# A nanobody against a GNAT family acetyltransferase

The target is a GNAT family N-acetyltransferase from Gammaproteobacteria, possibly a single domain of the protein. The binder is a 112-residue nanobody.

Target sequence: MSDVYVQANTGHSIELANDSQLSVVSDILGDAFTHDPVFAWFAGNPDIYAAFFRAEAEALYKDYGEIYISGEHSAAAMWLPPGVSSKVPLHWRSLLVFWKIFYNAVIQGCRRGLLIDRLCAEHHMREPHYYLHAIGVKLDYQGSGIGSALLKQGLLDCDAQHMPAYLESSNEKNNPLYERHGFEVQSAIRVPDGGPTLWAMKRAPRL

Starting binder: EVQLVESGGGLVQAGGSLRLSCVASGIESLEGIHAWYRQPPGNERDWVATIRKSPTFFADSVKGRFTVSRDNAKNTLYLQMNSLEPEDTATYYCWDSKSRIWGQGTLVTVSS

Here is the predicted structure of the unmutated complex.
């Protein structure tokens, strides 16, 4: 039986995803990120976004992180606990995604992805923290409060452990959501050459 | 219902060693993310180690001195603490992410 976290304040069912649900999680996040400006800039093809999230889940998040999914499979989030490196280990699924990026986005797409990774690493919080790598609600379900419920679920772990949370917002339209939950912008991560801006955001634990 | 019980704390001289145990009951296996935290007297709880599969991750202040092991047959996590320093004095807690529970804690006192 999968664990179910019931949040009285949200009315949505949020649970930890098991290993058999990685494809569902990746499809949710791929759909949610369809209009994401960072993915548009470095990958450019929404058809591969689900494969990208699947590769990350297989290589890192299933073994070292926490993956949350809504009970109706409309929203998902991927977190790393304190101390876990966000660098994606080499994995055969990661190689397949890099191949698809190379084939479709040639050399520029690979260069852009590495640049974003380097810039984000330079801004990354150094103190122990929970890291929210990705959070997304399927486009058809946006505006229903599910995104807030997902975020609250992960933040309960942060507060129970008196641990800050950190994220890099890839889309400015989402910053108000994070700010309502106590995140504050620490720096802007400006990608050169017509690239997007990301926002490094930190949240102090609540007592 | 899941319970975590820490044990193995006590008084030790600087440079000494202790092994802490965290026994989990109410679960079939140690499948979630687990962590060791410590709370020094009069201070907030500090992260010490994150454990799931391999590898295990440690705070910089304990890296190289502490190790973790587990006995899945007994649903027990171990924290081996070597080369203890007075700054390691704290109540040590085990955390289970899946059930979101703490153990009761076990006190470690390192005298100089």
């Amino acid at each position: 039986m999968s664990d179910v976290y019931v949040q009285a304040n949200t009315g949505h069912s949020i649970e930890l995803a098991n290993d058999s649900q990685l494809s569902v999680v990746s499809d949710i996040l791929g759909d949610a990120f369809t209009h994401d400006p960072v993915f548009a800039w470095f990958a450019g093809n929404p058809d591969i976004y689900a494969a990208f999230f699947r590769a990350e889940a297989e290589a890192l998040y299933k073994d070292y992180g926490e993956i949350y999914i809504s009970g109706e499979h409309s929203a998902a989030a991927m977190w790393l606990p304190p101390g876990v490196s966000s660098k994606v280990p080499l994995h055969w699924r990661s190689l397949l995604v890099f191949w698809k990026i190379f084939y479709n986005a040639v050399i520029q797409g690979c260069r852009r992805g590495l640049l974003i990774d380097r810039l984000c690493a330079e801004h990354h919080m150094r103190e122990p923290h929970y890291y929210l790598h990705a959070i997304g609600v399927k486009l058809d379900y946006q505006g229903s409060g599910i995104g807030s419920a997902l975020l609250k679920q992960g933040l309960l772990d942060c507060d129970a452990q008196h641990m800050p949370a950190y994220l890099e917002s890839s889309n400015e339209k989402n910053n108000p959501l994070y700010e309502r939950h106590g995140f504050e912008v620490q720096s802007a991560i400006r990608v050169p050459d017509g690239g997007p801006t990301l926002w490094a955001m930190k949240r102090a634990p609540r007592l | 219902e899941v319970q975590l019980v820490e044990s193995g704390g006590g008084l030790v001289q600087a440079g000494g060693s202790l092994r802490l145990s965290c026994v989990a009951s109410g679960i079939e296996s140690l499948e979630g993310i687990h962590a060791w935290y410590r709370q020094p007297p009069g201070n907030e709880r500090d992260w010490v180690a994150t454990i799931r599969k391999s590898p295990t991750f440690f705070a910089d202040s304990v890296k190289g001195r502490f190790t973790v092991s587990r006995d899945n047959a007994k649903n027990t996590l171990y924290l081996q603490m070597n080369s203890l320093e007075p700054e390691d004095t704290a109540t040590y807690y085990c955390w289970d992410s899946k059930s979101r529970i703490w153990g009761q804690g076990t006190l470690v006192t390192v005298s100089s």

The target's site includes an acidic stretch around D63, Y64 and E66, a loop from P81 to V84, and a helix running from Q153 to Q161. Numbering is sequential along each chain, with no antibody scheme. All structures and binding outcomes here are computer predictions, not measurements.

Each step changes the best design so far, which serves as its reference.

## CDR2 and CDR3

Step 1. How does F57->H/W95->Q compare with the starting design in affinity?

Prediction: It falls far short. In CDR2, F57 rests against target Y64, G83 and V84. In CDR3, W95 covers target A160 and Q161 and hydrogen-bonds to the latter. Both replacements are smaller and more polar, which may cost buried surface, but the variant has no reliable modelled placement to show which matters.

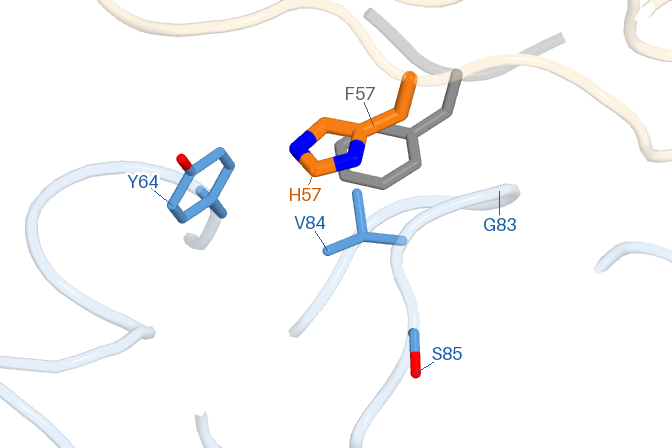
F57->H near target Y64, G83 and V84, with the old side chain gray, the new one orange and target residues blue. Throughout, dashed lines are the polar contacts of just the one model drawn; a bond that most other predictions lack is treated as absent in the text.

Step 2. Does K53->S/S54->T weaken the interaction?

Prediction: Yes, it is expected to weaken. In CDR2, K53 forms a salt bridge with target D63, which the short, neutral serine only grazes. The backbone hydrogen bond from S54 to target Y64 also disappears with threonine. Either loss could contribute.

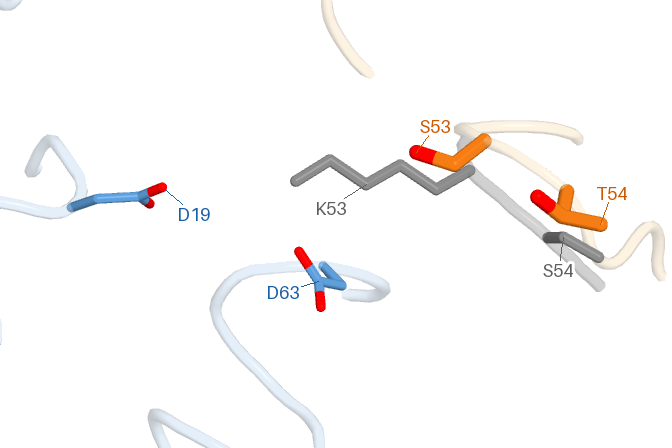
K53->S/S54->T near target D19 and D63.

Step 3. Following R52->K/R100->I, how does the binder compare with the reference?

Prediction: It binds far worse in the model, with no dependable position. In CDR2, R52 hydrogen-bonds to the backbone of target K62 and G65. In CDR3, R100 forms a salt bridge with target D157, bonds to the Q153 backbone and lies against Y5 and L156. Lysine keeps a positive charge, whereas isoleucine offers neither charge nor side-chain hydrogen bonds, making it the likelier problem.

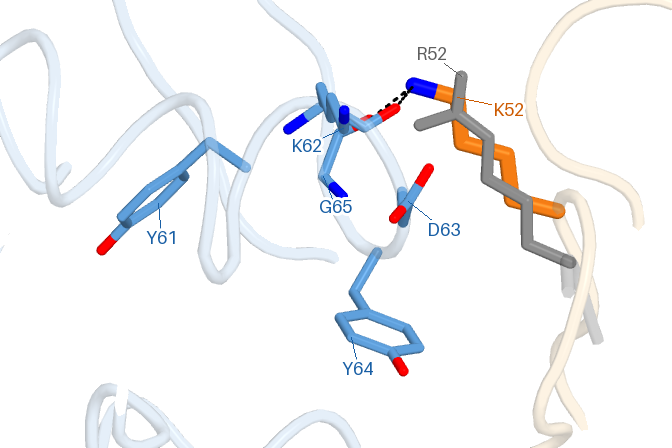
R52->K near target K62, D63 and G65.

Step 4. Briefly: T50->W/W95->S and binding?

Prediction: The pair greatly impairs computed binding, leaving the complex unresolved. T50 in CDR2 touches target P81 and hydrogen-bonds to the P82 backbone, where tryptophan may be too bulky. Serine at 95 gives up the broad ring over target A160 and Q161.

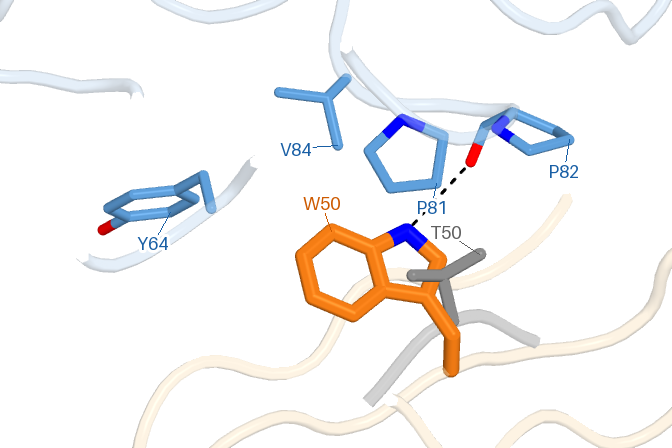
T50->W near target P81, P82 and V84.

Step 5. How does F57->Y/K98->F compare with the best design so far?

Prediction: Its expected affinity falls far short. Y57 keeps target G83 and V84 but loses Y64. In CDR3, K98 has a salt bridge with target D3 and a backbone hydrogen bond to Y5, while F98 leans on target L16 instead. Binder R100 also leaves target Y5. The new hydrophobic contact brings no net benefit in this pairing.

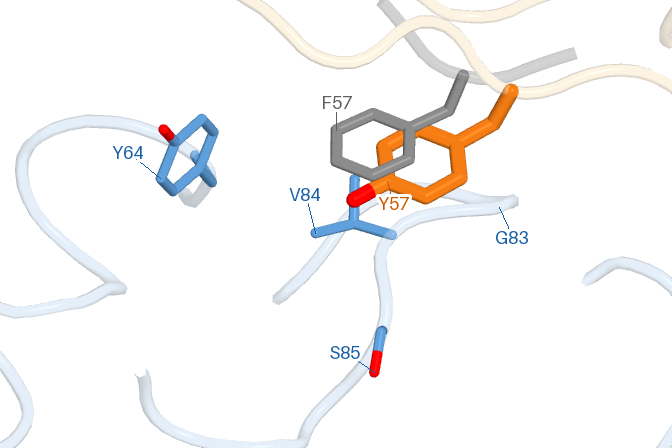
F57->Y near target Y64, G83 and V84.

Step 6. Does F57->L/K98->Y weaken the interaction?

Prediction: Yes, the modelled interaction weakens sharply. Leucine replaces the ring beside target Y64 and V84, and tyrosine removes the charge facing target D3. No trustworthy arrangement emerges, so contacts cannot explain the drop.

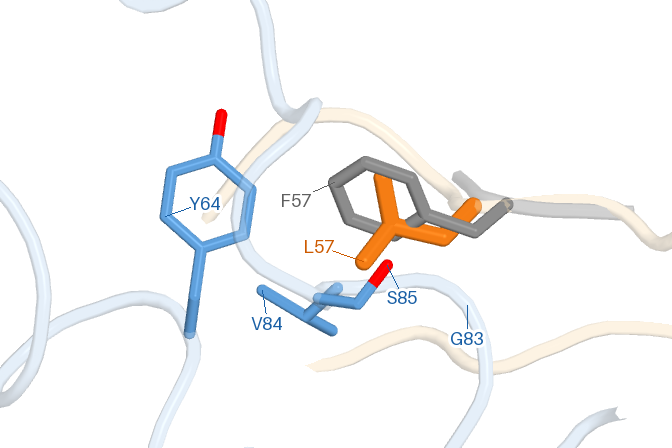
F57->L near target Y64, G83 and V84.

Step 7. Following W95->N/S99->E, how does the binder compare?

Prediction: It is computed to bind far worse, and its placement is uncertain. S99 in CDR3 has no lasting target contact, though glutamate adds negative charge near an acidic surface. Asparagine can hydrogen-bond but cannot cover target A160 and Q161 as tryptophan does. Replacing W95 is a recurring suspect, although it is never tested alone.

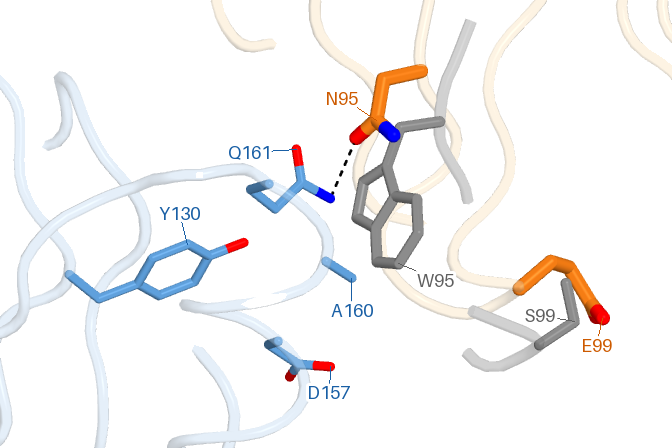
W95->N/S99->E near target Y130, D157, A160 and Q161.

## The charged contacts

Step 8. Briefly: K53->R/K98->R and binding?

Prediction: The pair improves computed binding and is carried forward. R53 keeps the salt bridge with target D63 and adds one with D19, plausibly because arginine's broad charged tip can span both. R98 gives up target D3 and Y5 and merely brushes L16, so those contacts appear dispensable. Binder R100 gains a hydrogen bond to target Q153. Position 53 offers the clearer explanation, but the changes are not separated.

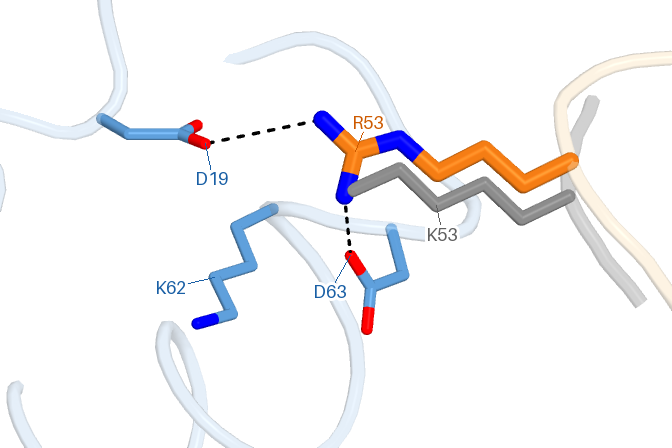
K53->R near target D19, K62 and D63.

Step 9. How does R53->H/P55->L compare with the best design so far?

Prediction: It falls far short in expected affinity. The shorter, mostly neutral H53 touches target D63 and bonds to its backbone, but the salt bridges with D19 and D63 vanish. In CDR2, L55 rests on target Y64 as proline does. Binder R52 gains a bond to the D63 backbone, while binder T50 loses target P81 and P82, and binder I33 loses target G65. Lost charge and a shifted loop may both contribute.

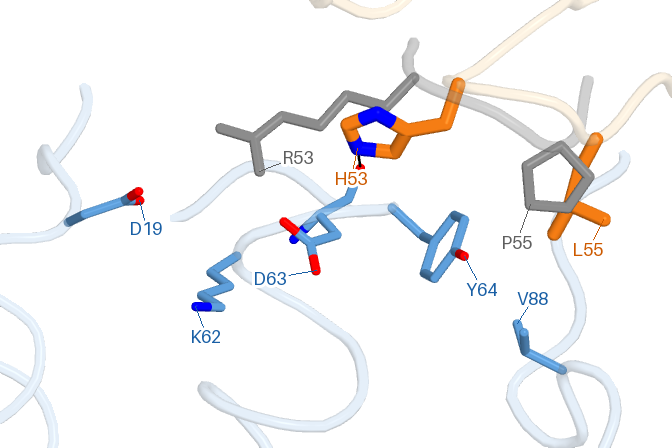
R53->H/P55->L near target D19, D63 and Y64.

Step 10. Does R52->Y/W95->S weaken the interaction?

Prediction: Yes, it is expected to weaken greatly, with no credible bound arrangement. In the reference, R52 hydrogen-bonds to the backbone of target K62, a job a rigid, neutral ring may do poorly. Serine again removes the tryptophan resting on target Q161.

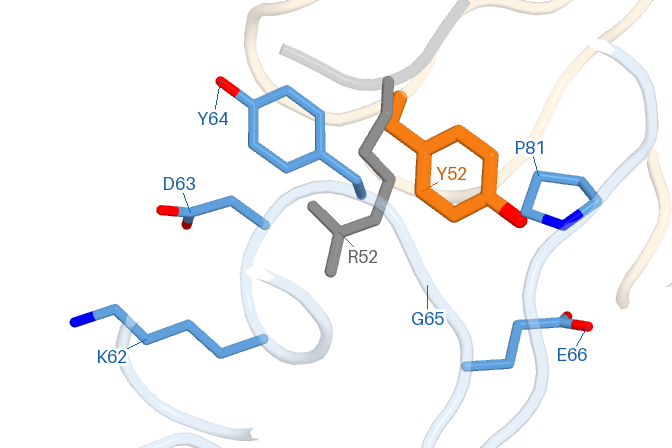
R52->Y near target K62, D63 and E66.

Step 11. Following F57->I/R100->I, how does the binder compare?

Prediction: It binds far worse in the model and cannot be placed reliably. F57 in the reference touches target Y64, G83, V84 and V88. R100 hydrogen-bonds to target Y68 and Q153, lies along L156 and pairs with D157. Isoleucine cannot supply those polar links, and its recurrence from step 3 suggests that R100 matters.

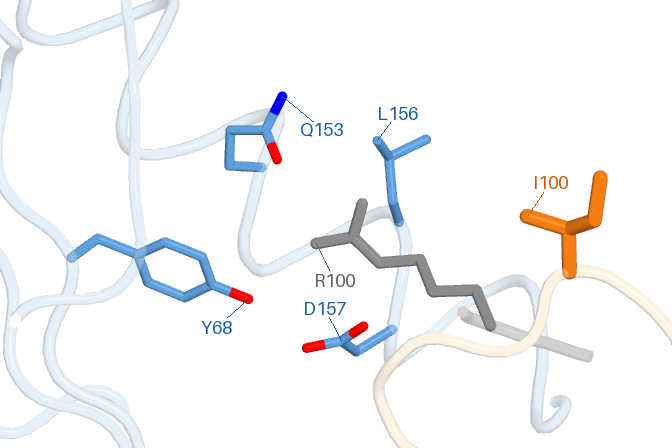
R100->I near target Y68, Q153, L156 and D157, with the variant overlaid on the earlier design's pose.

## CDR1 and the neighbouring loops

Step 12. Briefly: I33->L/R52->K and binding?

Prediction: The pair improves modelled binding and is kept. In CDR1, L33 retains isoleucine's contacts with target E66 and P81 but leaves G65. Where R52 bonds only to the backbone of target K62, K52 reaches the backbones of Y61, K62 and G65 and lies against D63 and Y64. Binder R53 also gains a bond to the K62 backbone. Lysine's compact tip may suit this cluster of carbonyls, which points further toward R100->I as the trouble in step 3.

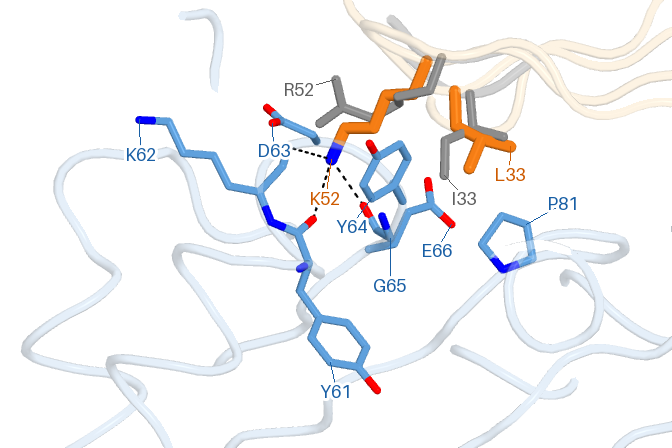
I33->L/R52->K near target Y61, K62, G65, E66 and P81.

Step 13. How does T50->I/S97->Y compare with the best design so far?

Prediction: Its computed affinity falls far short, and the complex is ill defined. Isoleucine lacks the hydroxyl of T50, which bonds to the backbone of target P82. S97 in CDR3 sits lightly against target E66 and D157, where tyrosine may not fit.

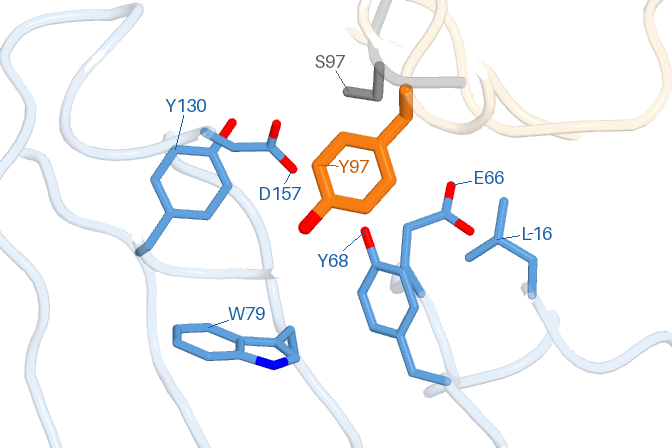
S97->Y near target E66, Y68, Y130 and D157.

Step 14. Does F57->Y/R98->Y weaken the interaction?

Prediction: Yes, the modelled interaction weakens. Y57 keeps target Y64, G83 and V84 but loses the reference's contacts with K87 and V88. Y98 settles against target L16, which arginine only skims. As in steps 5 and 6, an aromatic at 98 accompanies a decline, but position 57 changes each time too.

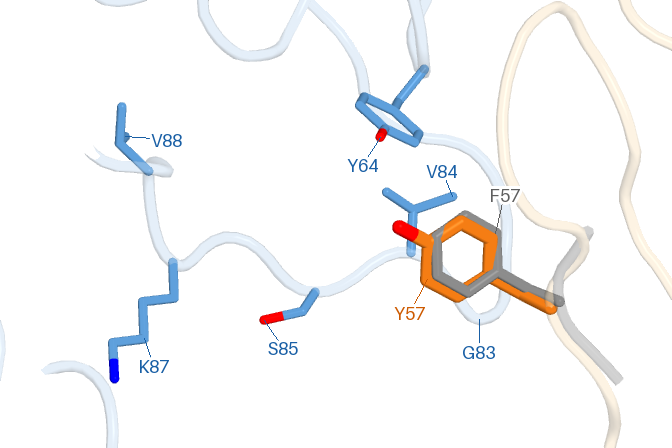
F57->Y near target Y64, V84, K87 and V88.

Step 15. Following S54->G/F57->T, how does the binder compare?

Prediction: It is expected to bind better and becomes the best design so far. G54 trades serine's backbone bond to target Y64 for a backbone-to-backbone bond with D63, perhaps because glycine lets the loop turn more freely. T57 keeps target G83 and V84 while giving up Y64, K87 and V88. An aromatic is therefore not essential at 57, and lost contacts there do not readily explain the earlier declines.

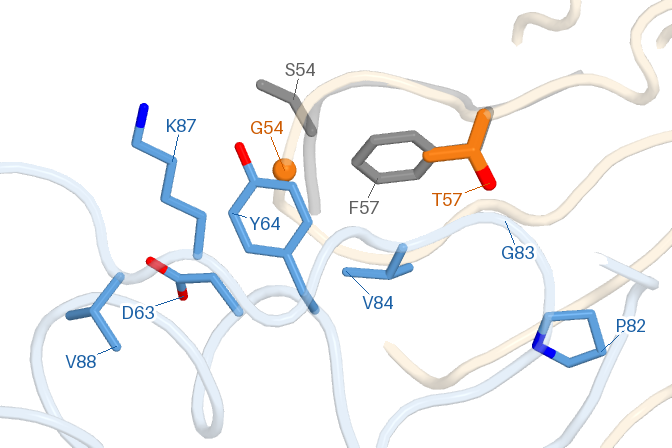
S54->G/F57->T near target D63, Y64, G83 and V84.

Step 16. Briefly: W95->R/S97->L and binding?

Prediction: The pair severely impairs computed binding, with no convincing placement. Arginine is large but lacks the broad ring that W95 lays over target A160 and Q161. Leucine cannot make the hydrogen bond that S97 forms with target E66 in the reference.

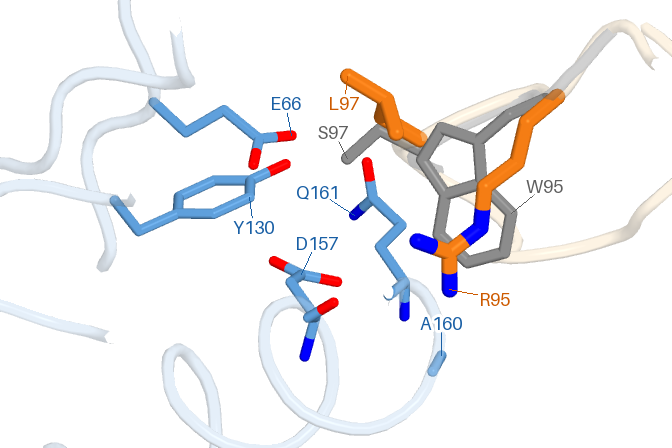
W95->R/S97->L near target E66, A160 and Q161, with the variant overlaid on the earlier design's pose.

Step 17. How does L33->D/S97->T compare with the best design so far?

Prediction: It falls far short in modelled affinity. D33 replaces leucine's contacts with target E66 and P81 with a negative charge close to E66, a likely repulsion. T97 loses serine's hydrogen bond and only grazes target E66 and D157. Binder K52 gains a salt bridge with E66 and contacts with G65 and P81, but drops its bond to the K62 backbone. Binder R100 loses a hydrogen bond to target Q153.

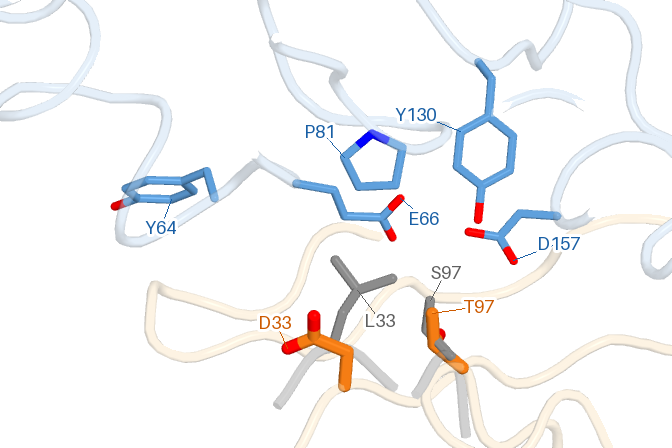
L33->D/S97->T near target E66, P81 and D157.

## What the target wants from a binder

The best design comes from step 15 and carries I33->L/R52->K/K53->R/S54->G/F57->T/K98->R. It is predicted to bind far better than the start, with a confidently modelled interface.

Final binder: EVQLVESGGGLVQAGGSLRLSCVASGIESLEGLHAWYRQPPGNERDWVATIKRGPTTFADSVKGRFTVSRDNAKNTLYLQMNSLEPEDTATYYCWDSRSRIWGQGTLVTVSS

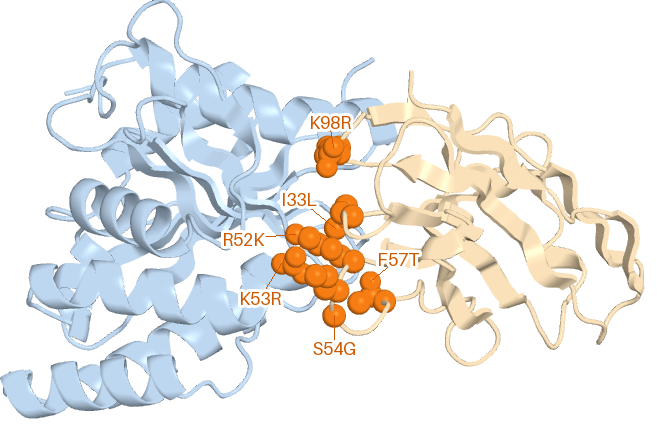
The whole final complex, with the target pale blue, the binder pale orange and side chains that differ from the start as orange spheres.

Because changes come in pairs, each position's role is an inference. Along the target's acidic stretch, the predictions favor positive side chains in CDR2: lysine at 52 for the backbone of K62 and G65, and arginine at 53 for D19 and D63. Glycine at 54 accompanies a backbone link to D63, while binder P55 rests on Y64.

Near the target's P81 loop, they favor hydrophobic leucine at 33, a small hydrogen-bonding threonine at 50 and, alongside G54, threonine at 57. At the target's helix, they favor keeping tryptophan at 95 over A160 and Q161, and arginine at 100 for Q153 and D157. Small, polar serine at 97 serves target E66. The binder's framework contributes as well, though it is never varied: W47 meets target P82, G83 and P128, while Y37 and W102 flank Q161.

The predictions disfavor replacing W95 or R100, removing the charge at 53, enlarging 50 or 97, placing an aromatic at 98, and bringing negative charge close to target E66.